The starting design was an antibody Fv modelled against a phosphopantetheine-binding protein from Corynebacterium, sitting across a patch of the target's helices and neighbouring loops. None of these binders was made or tested, and all structures and binding effects are predictions.

Target sequence: MTAQRDRVAEFVCEILYIDDEDLIDGDDTDLREFGLDSVRFMMLLDALELTGEEGVVQRIFAVPTIRTLVEETCRR

Starting design: VH: EVQLVESGGGLVQPGGSLRLSCAASGFTLSNHEMHWVRQAPGKGLEWVAYIFTYVNFASYADSVKGRFTISADTSKNTAYLQMNSLRAEDTAVYYCARPDDSDERGSGGALAYWGQGTLVTVSS VL: DIQMTQSPSSLSASVGDRVTITCRASQSIYNSLAWYQQKPGKAPKLLIYSASSLESGVPSRFSGSRSGTDFTLTISSLQPEDFATYYCQQTELGTPGTFGQGTKVEIK

A model of the two together, with the target as the first chain:
């Protein structure tokens, strides 16, 4: 869990051009604050090897956070 | 050059159906969002639906849920809006539009490219 | 859905005037707001994206700003071609792309 969280956070920070310090609410920081759009979302799905099935997409769109991304990587 | 051309508008009776087409050129639809936005005569802009073709995900305005379906045929580079159970309040010019995704940081979803619009009139 | 409250509904101004149009979002949308210009019989034209970023080819007299959930479009010195209707739109990923009701800018 900690290793997987760190990997997810690393991809998120790289793709959104941010540092851990920018995540003021930690894993619950809303990534839309940092310009998460369809292009960046596509890059995250590819990097995290997540499927684009409607359930996965809907859950991430509802709460677009590192915590949600980690949860989806564990669910796959 | 990015171009969007809508077609399929016309006069239809209440309860009828129409299918609108948005032919795209200058980009490949398979990796982009496509939106439909409508404008009733003398009124403001109303977002209707979008499709994110990379993951085949679609979302709709509450006013059209269950009646309208957005889809894409990437082999024809064309998006569609199937409109069923049409009502007088659906009378509008329908635009297709898409964001500009040429910036590495993204455009924030803003609609940089618009078609010319196609008129749908729902009247007895 | 996120509601966008745009004001004023219309305004009258002269060439050279400074014009300010505002939109308020019903909840936080961060910087996910666009401004559009529309002339009669034409499709909307994007002016500002991400609250304050100027679209390519748009004159520098147009600017956008944000304070919390309040967003402002400013035209520093109105020109004859600027008489049009202006719309804001919230553009958050995964949400309905709600528009404000529009502001018509007319010749005084």

Numbering is sequential along each chain. H: marks the heavy chain, L: the light chain, and unprefixed residues are the target's.

In CDR-H2, H:Phe52, H:Tyr54, H:Val55 and H:Phe57 covered a largely hydrophobic surface including Phe41, Met42, Leu45, Val57 and Phe61. H:Glu33 hydrogen-bonded to Ser38, and CDR-H3 reached Tyr17, Val39 and Arg40. L:Tyr30 lay against Asp30, Arg32 and Glu33, L:Glu92 formed a salt bridge with Arg32, and L:Leu93 touched Leu36, Asp37, Ser38, Phe41 and Phe61. Each variant was built on and compared with the template, meaning the best design up to that point.

The first variant combined H:Phe52→Val and H:Tyr54→His in CDR-H2 and was far less likely to bind, by the model. The phenylalanine had rested on Ser38 and Phe41, while the tyrosine had covered Met42 and Leu45 and hydrogen-bonded to Asp46. The variant could not be placed reliably on the target. Lost hydrophobic coverage is a plausible cause, though the edits were not separated.

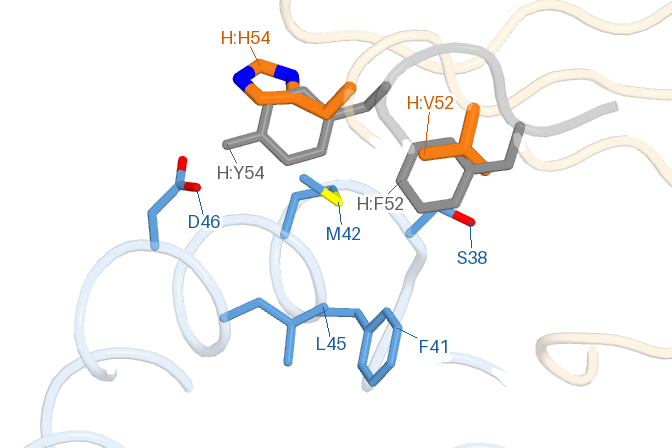
H:Phe52→Val and H:Tyr54→His near Ser38, Phe41, Met42, Leu45 and Asp46, with old side chains gray, new ones orange and target residues blue. In every panel, a dashed line is a polar contact in that particular model; some don't hold up in repeat predictions, and the text doesn't count them.

H:Val55→His, also in CDR-H2, was predicted to be harmless, and the template stayed as it was. Valine had touched Gly52 and Val57; histidine kept Val57 and hydrogen-bonded to the Glu53 backbone. H:Phe52 gained contacts, but H:Tyr54 lost its bond to Asp46, so the changes may have cancelled out.

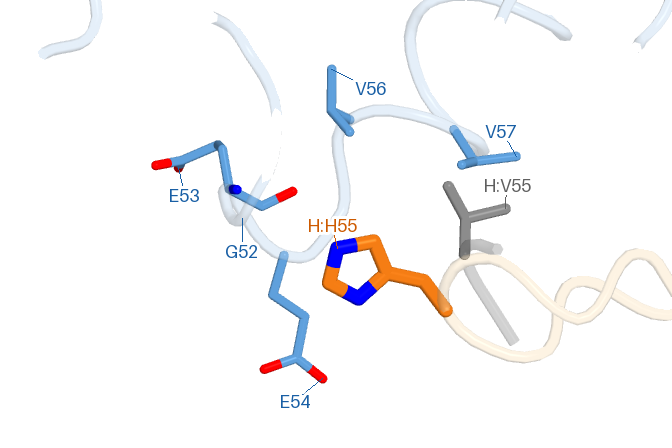
H:Val55→His near Gly52, Glu53 and Val57, with the old binder overlaid on the new pose.

With H:Ser102→Gly in CDR-H3, the modelled interface improved, and this variant became the template. Serine had made no consistent contact, and glycine only grazed Arg40. Further along, the H:Ser107 backbone gained a hydrogen bond to Asp37, while H:Asp101 drew back from Val39. Glycine permits backbone angles that other residues disfavor, which may have let the loop settle.

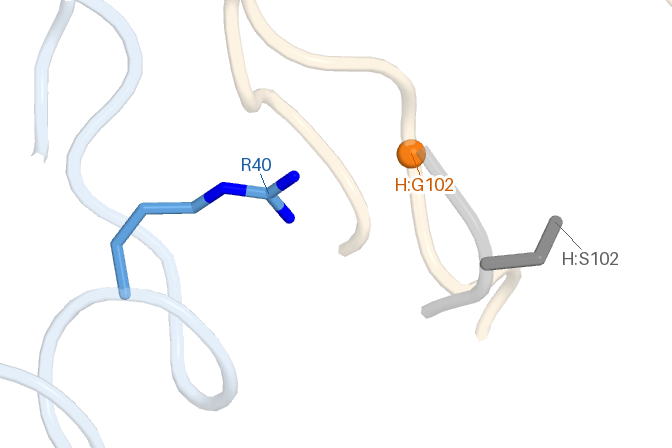
H:Ser102→Gly near Arg40, with the old binder overlaid on the new pose.

H:Gly106→Asp, in the same loop, was predicted to impair binding. The glycine had lightly touched Gly35, Asp37 and Arg40. Aspartate put a negative charge beside Asp37, and the backbone bonds from H:Ser107 to Asp37 and H:Asp103 to Arg40 disappeared. Repulsion probably displaced the loop.

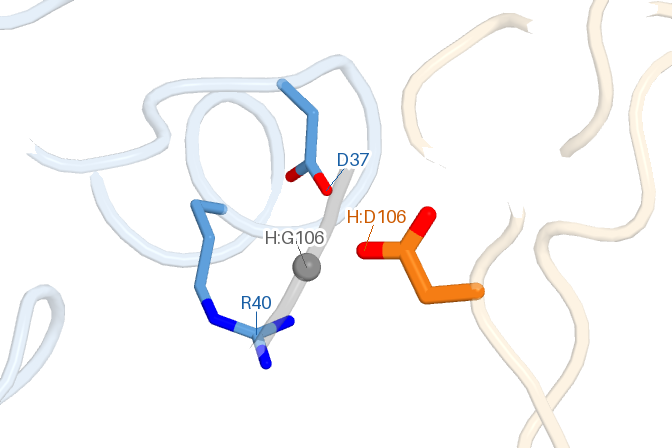
H:Gly106→Asp near Asp37 and Arg40, with the old binder overlaid on the new pose.

Two residues along, H:Gly108→Glu gave what was expected to be a weaker binder. Glycine had hydrogen-bonded to Asp37 through its backbone. Glutamate lay against Gly35 instead, and both that bond and the one from H:Ser107 were lost.

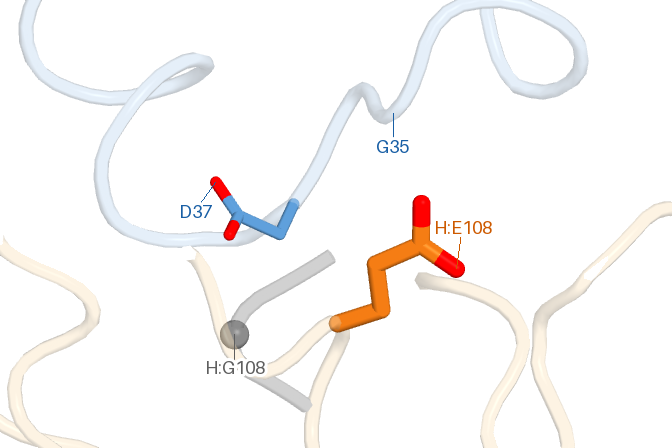
H:Gly108→Glu near Gly35 and Asp37.

H:Gly108→Lys was predicted to be harmful. Lysine merely brushed Gly35 and Asp37, forming no salt bridge and giving up the backbone bond. Since both charges fared poorly, the likelier problem was a long side chain that kept the backbone from reaching Asp37.

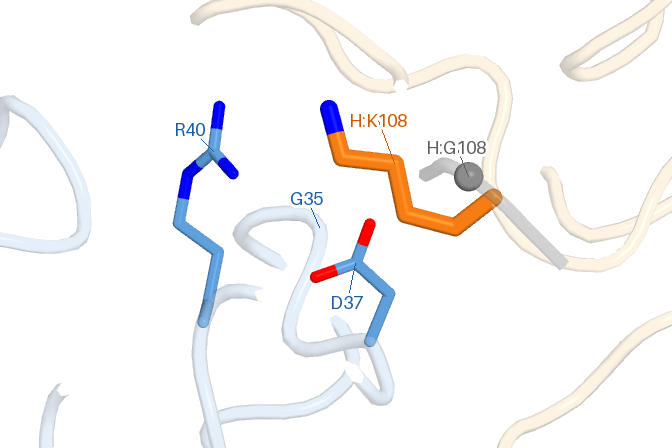
H:Gly108→Lys near Gly35, Asp37 and Arg40.

When H:Phe57→Leu in CDR-H2 was paired with H:Asp103→Gln in CDR-H3, the modelled interface deteriorated sharply. Leucine kept the phenylalanine's contact with Phe61 but not with Val57, and glutamine lost the aspartate's backbone bond to Arg40. New light-chain interactions with Glu33 did not compensate, and neither edit could be blamed alone.

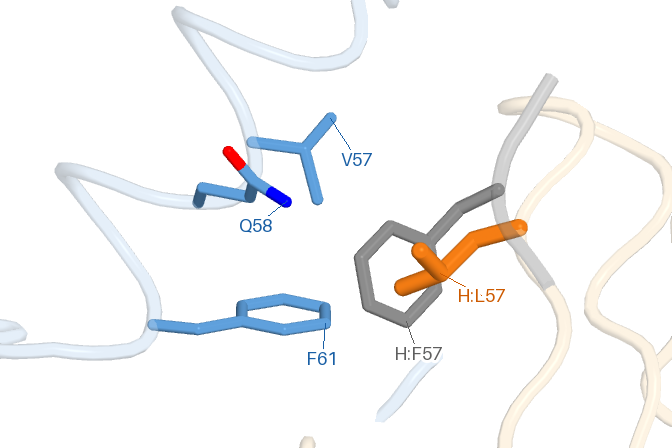
H:Phe57→Leu near Val57, Gln58 and Phe61.

H:Arg105→Pro in CDR-H3 was predicted to improve binding and was carried into the template. Arginine had only skimmed Phe34 and Gly35, whereas proline nestled against Leu16, Tyr17 and Gly35. The H:Gly106 backbone now hydrogen-bonded to Asp37 and the Gly35 backbone, and H:Gly102 replaced H:Asp103 in bonding to Arg40. Proline's ring probably both supplied a compact nonpolar surface and held the loop in a suitable turn.

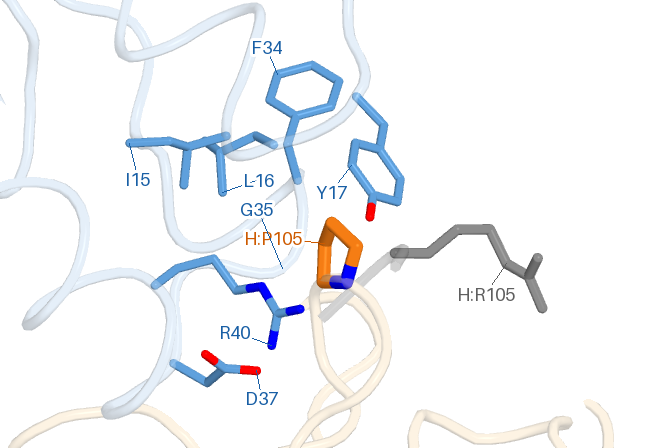
H:Arg105→Pro near Leu16, Tyr17, Phe34 and Gly35.

In CDR-L3, L:Glu92→Asp with L:Gly94→Leu was predicted to be very harmful. The shorter aspartate kept the salt bridge to Arg32 but lost the packing against it. Leucine reached Arg32, Phe61 and Pro64, where glycine had hardly met Phe61, and L:Leu93 lost Leu36. The added bulk may have shifted the loop, but the contacts do not clearly explain so large a drop.

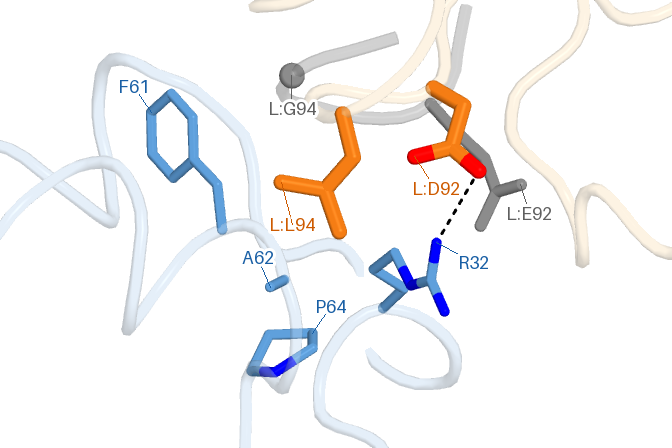
L:Glu92→Asp and L:Gly94→Leu near Arg32, Phe61 and Pro64.

A variant with H:Asp101→Leu and H:Gly108→His, both in CDR-H3, was less likely to bind, by the model. Leucine did not retain even the aspartate's slight contact with Val39. Histidine lay against Asp37 and Val39 but lacked glycine's backbone bond to Asp37. This fitted the pattern of large residues at H:108, although the leucine may have contributed.

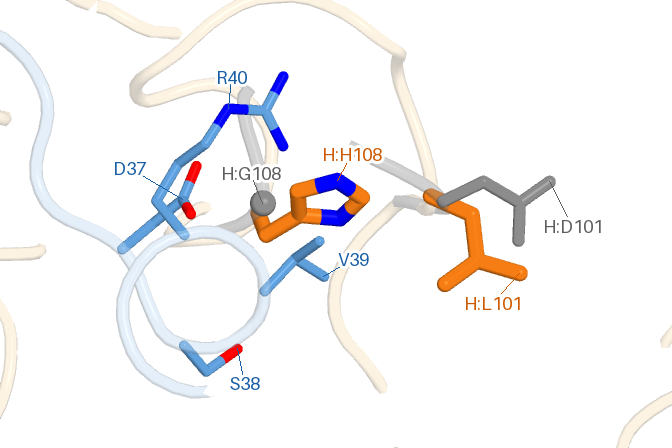
H:Asp101→Leu and H:Gly108→His near Asp37, Val39 and Arg40.

H:Asn31→Tyr in CDR-H1 left predicted binding about the same and was not kept. Both residues only grazed Met42, so the aromatic ring apparently found little to cover at this edge of the interface.

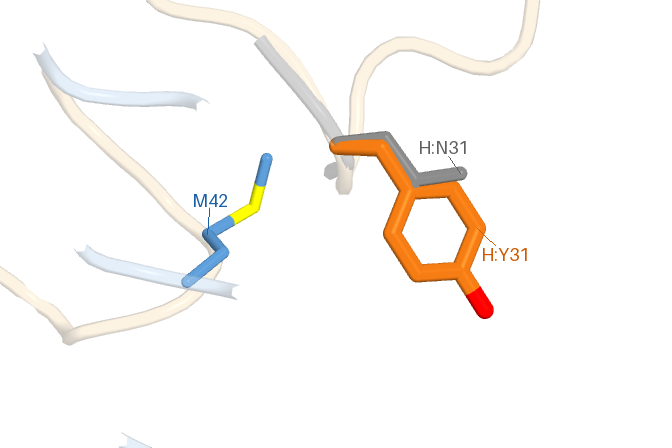
H:Asn31→Tyr near Met42.

Together, H:Tyr54→Trp and H:Val55→Lys were expected to make a much weaker binder. Tryptophan kept Met42 and reached Leu45 but lost the tyrosine's hydrogen bond to Asp46. Lysine kept Gly52 but lost Val57. A larger ring or a charge beside this hydrophobic patch could have been responsible; the pair did not show which.

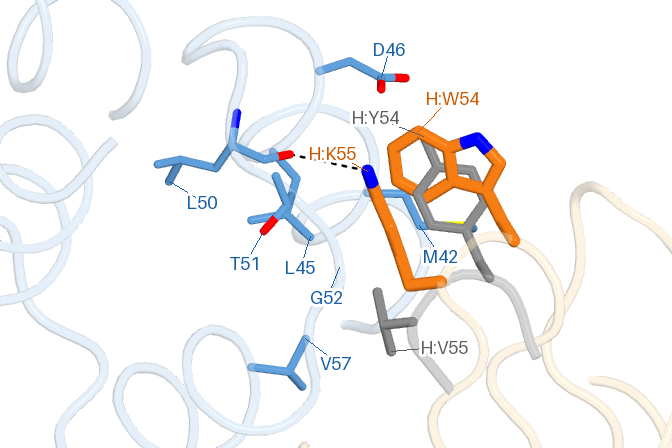
H:Tyr54→Trp and H:Val55→Lys near Met42, Leu45, Asp46, Gly52 and Val57.

H:Tyr50→Arg in CDR-H2, combined with the reversion H:Gly102→Ser, was predicted to impair binding. Arginine, like tyrosine, scarcely reached Phe61, and serine preserved the backbone bond to Arg40. Elsewhere some contacts formed, while H:Val55 lost its packing with Val57 and L:Tyr30 with Asp30. The result agreed with the earlier preference for glycine at H:102, but the arginine's share was unknown.

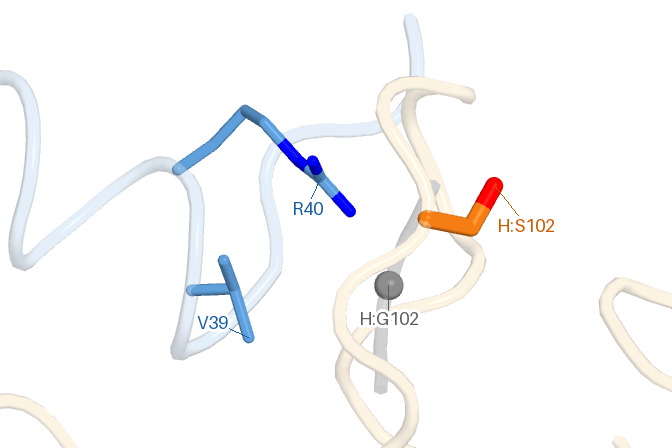
H:Gly102→Ser near Val39 and Arg40.

After L:Leu93→Asn in CDR-L3, the modelled interface deteriorated greatly. Leucine had sat among Leu36, Asp37, Ser38 and Phe61. Asparagine kept only Asp37 of these, adding packing and a backbone bond with Arg32. A polar amide was probably a poor substitute for a hydrophobic side chain between Leu36 and Phe61.

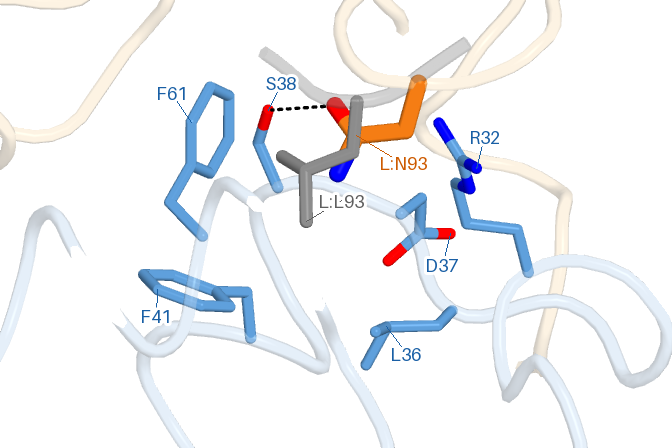
L:Leu93→Asn near Arg32, Leu36, Asp37, Ser38 and Phe61.

H:Tyr54→Ile made no real difference to predicted binding, leaving the template unchanged. Isoleucine still lay against Met42 but could not hydrogen-bond to Asp46. Nonpolar contact therefore seemed sufficient here, and the lost bond alone was unlikely to explain the tryptophan–lysine result.

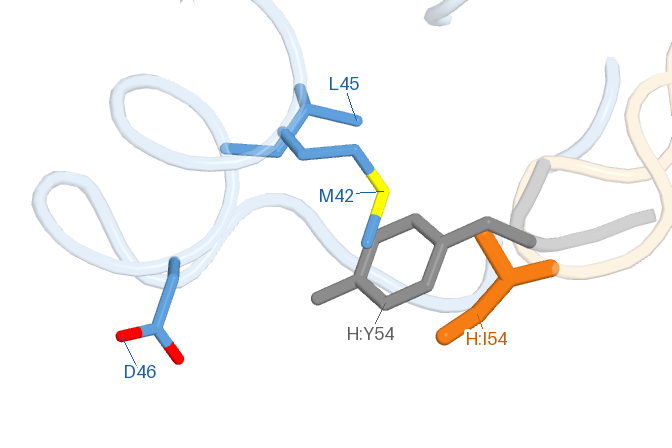
H:Tyr54→Ile near Met42, Leu45 and Asp46.

H:Phe57→Tyr was predicted to be harmless and was not adopted. The ring covered Val57 and Phe61 as before, and the added hydroxyl found no evident partner.

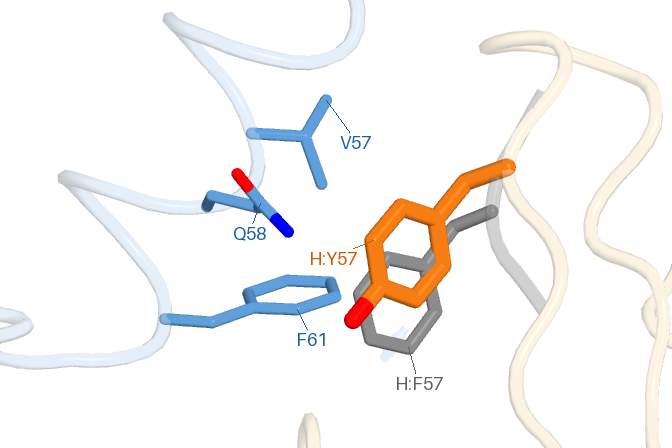
H:Phe57→Tyr near Val57, Gln58 and Phe61.

With H:Phe57→Asn, the design was about as likely to bind as the template, by the model, and did not replace it. Asparagine kept Val57 and lost Phe61, while L:Leu93 picked up Phe41. This tolerance cast suspicion on H:Asp103→Gln in the earlier pairing with H:Phe57→Leu, though the residue and template differed.

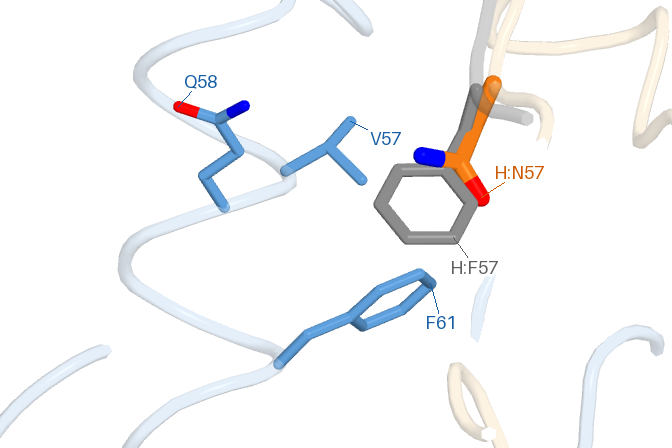
H:Phe57→Asn near Val57, Gln58 and Phe61.

The combination of H:Gly108→Ala and L:Glu92→Leu was predicted to be helpful and became the template. Alanine kept the backbone bond to Asp37 while adding packing against Asp37 and Val39, presumably because a methyl group fitted where larger groups had not. Leucine gave up the salt bridge but still lay along Arg32, whose long side chain offers nonpolar surface, and the L:Leu93 backbone gained a hydrogen bond to that arginine. Neither edit was tried alone, so the credit could not be divided.

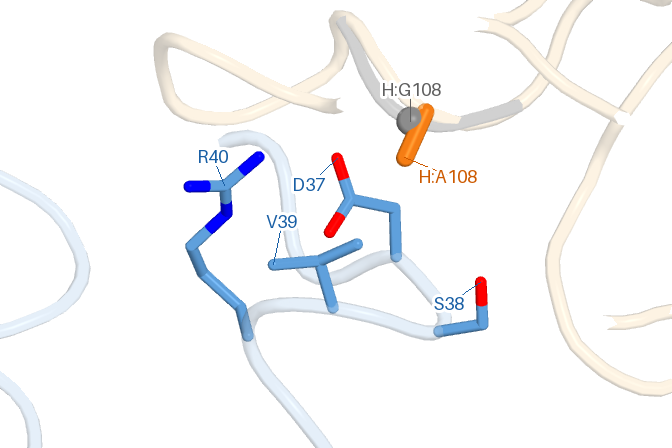
H:Gly108→Ala near Asp37, Ser38, Val39 and Arg40.

That variant was the best overall, carrying H:Ser102→Gly, H:Arg105→Pro, H:Gly108→Ala and L:Glu92→Leu. Its interface was modelled with confidence, and it was expected to be a much stronger binder than the starting design.

Final design: VH: EVQLVESGGGLVQPGGSLRLSCAASGFTLSNHEMHWVRQAPGKGLEWVAYIFTYVNFASYADSVKGRFTISADTSKNTAYLQMNSLRAEDTAVYYCARPDDGDEPGSAGALAYWGQGTLVTVSS VL: DIQMTQSPSSLSASVGDRVTITCRASQSIYNSLAWYQQKPGKAPKLLIYSASSLESGVPSRFSGSRSGTDFTLTISSLQPEDFATYYCQQTLLGTPGTFGQGTKVEIK

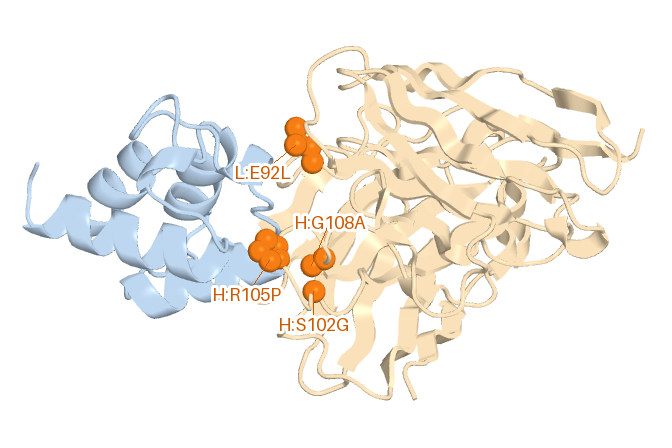
The whole final complex, with the target pale blue, the binder pale orange and side chains that differ from the start as orange spheres.

Against this target, the predictions favored a CDR-H3 that offered its backbone to Gly35, Asp37 and Arg40. That meant glycine at H:102 and H:106, proline at H:105 against Leu16 and Tyr17, and a very small residue at H:108. They argued against an acid at H:106, next to Asp37, and against long or bulky side chains at H:108.

They also favored hydrophobic coverage, most clearly L:Leu93 between Leu36 and Phe61. The best design retained H:Phe52 on Phe41 and Met42, a nonpolar contact from H:54 to Met42, and contact from H:55 to Val57. At L:92, packing along Arg32 appeared to matter more than a salt bridge. H:31 and H:57 accepted the single edits tried without predicted gain, while replacing H:Phe52, H:Asp103 or L:Gly94 warranted caution, since each was changed only in a pair predicted to bind much more weakly.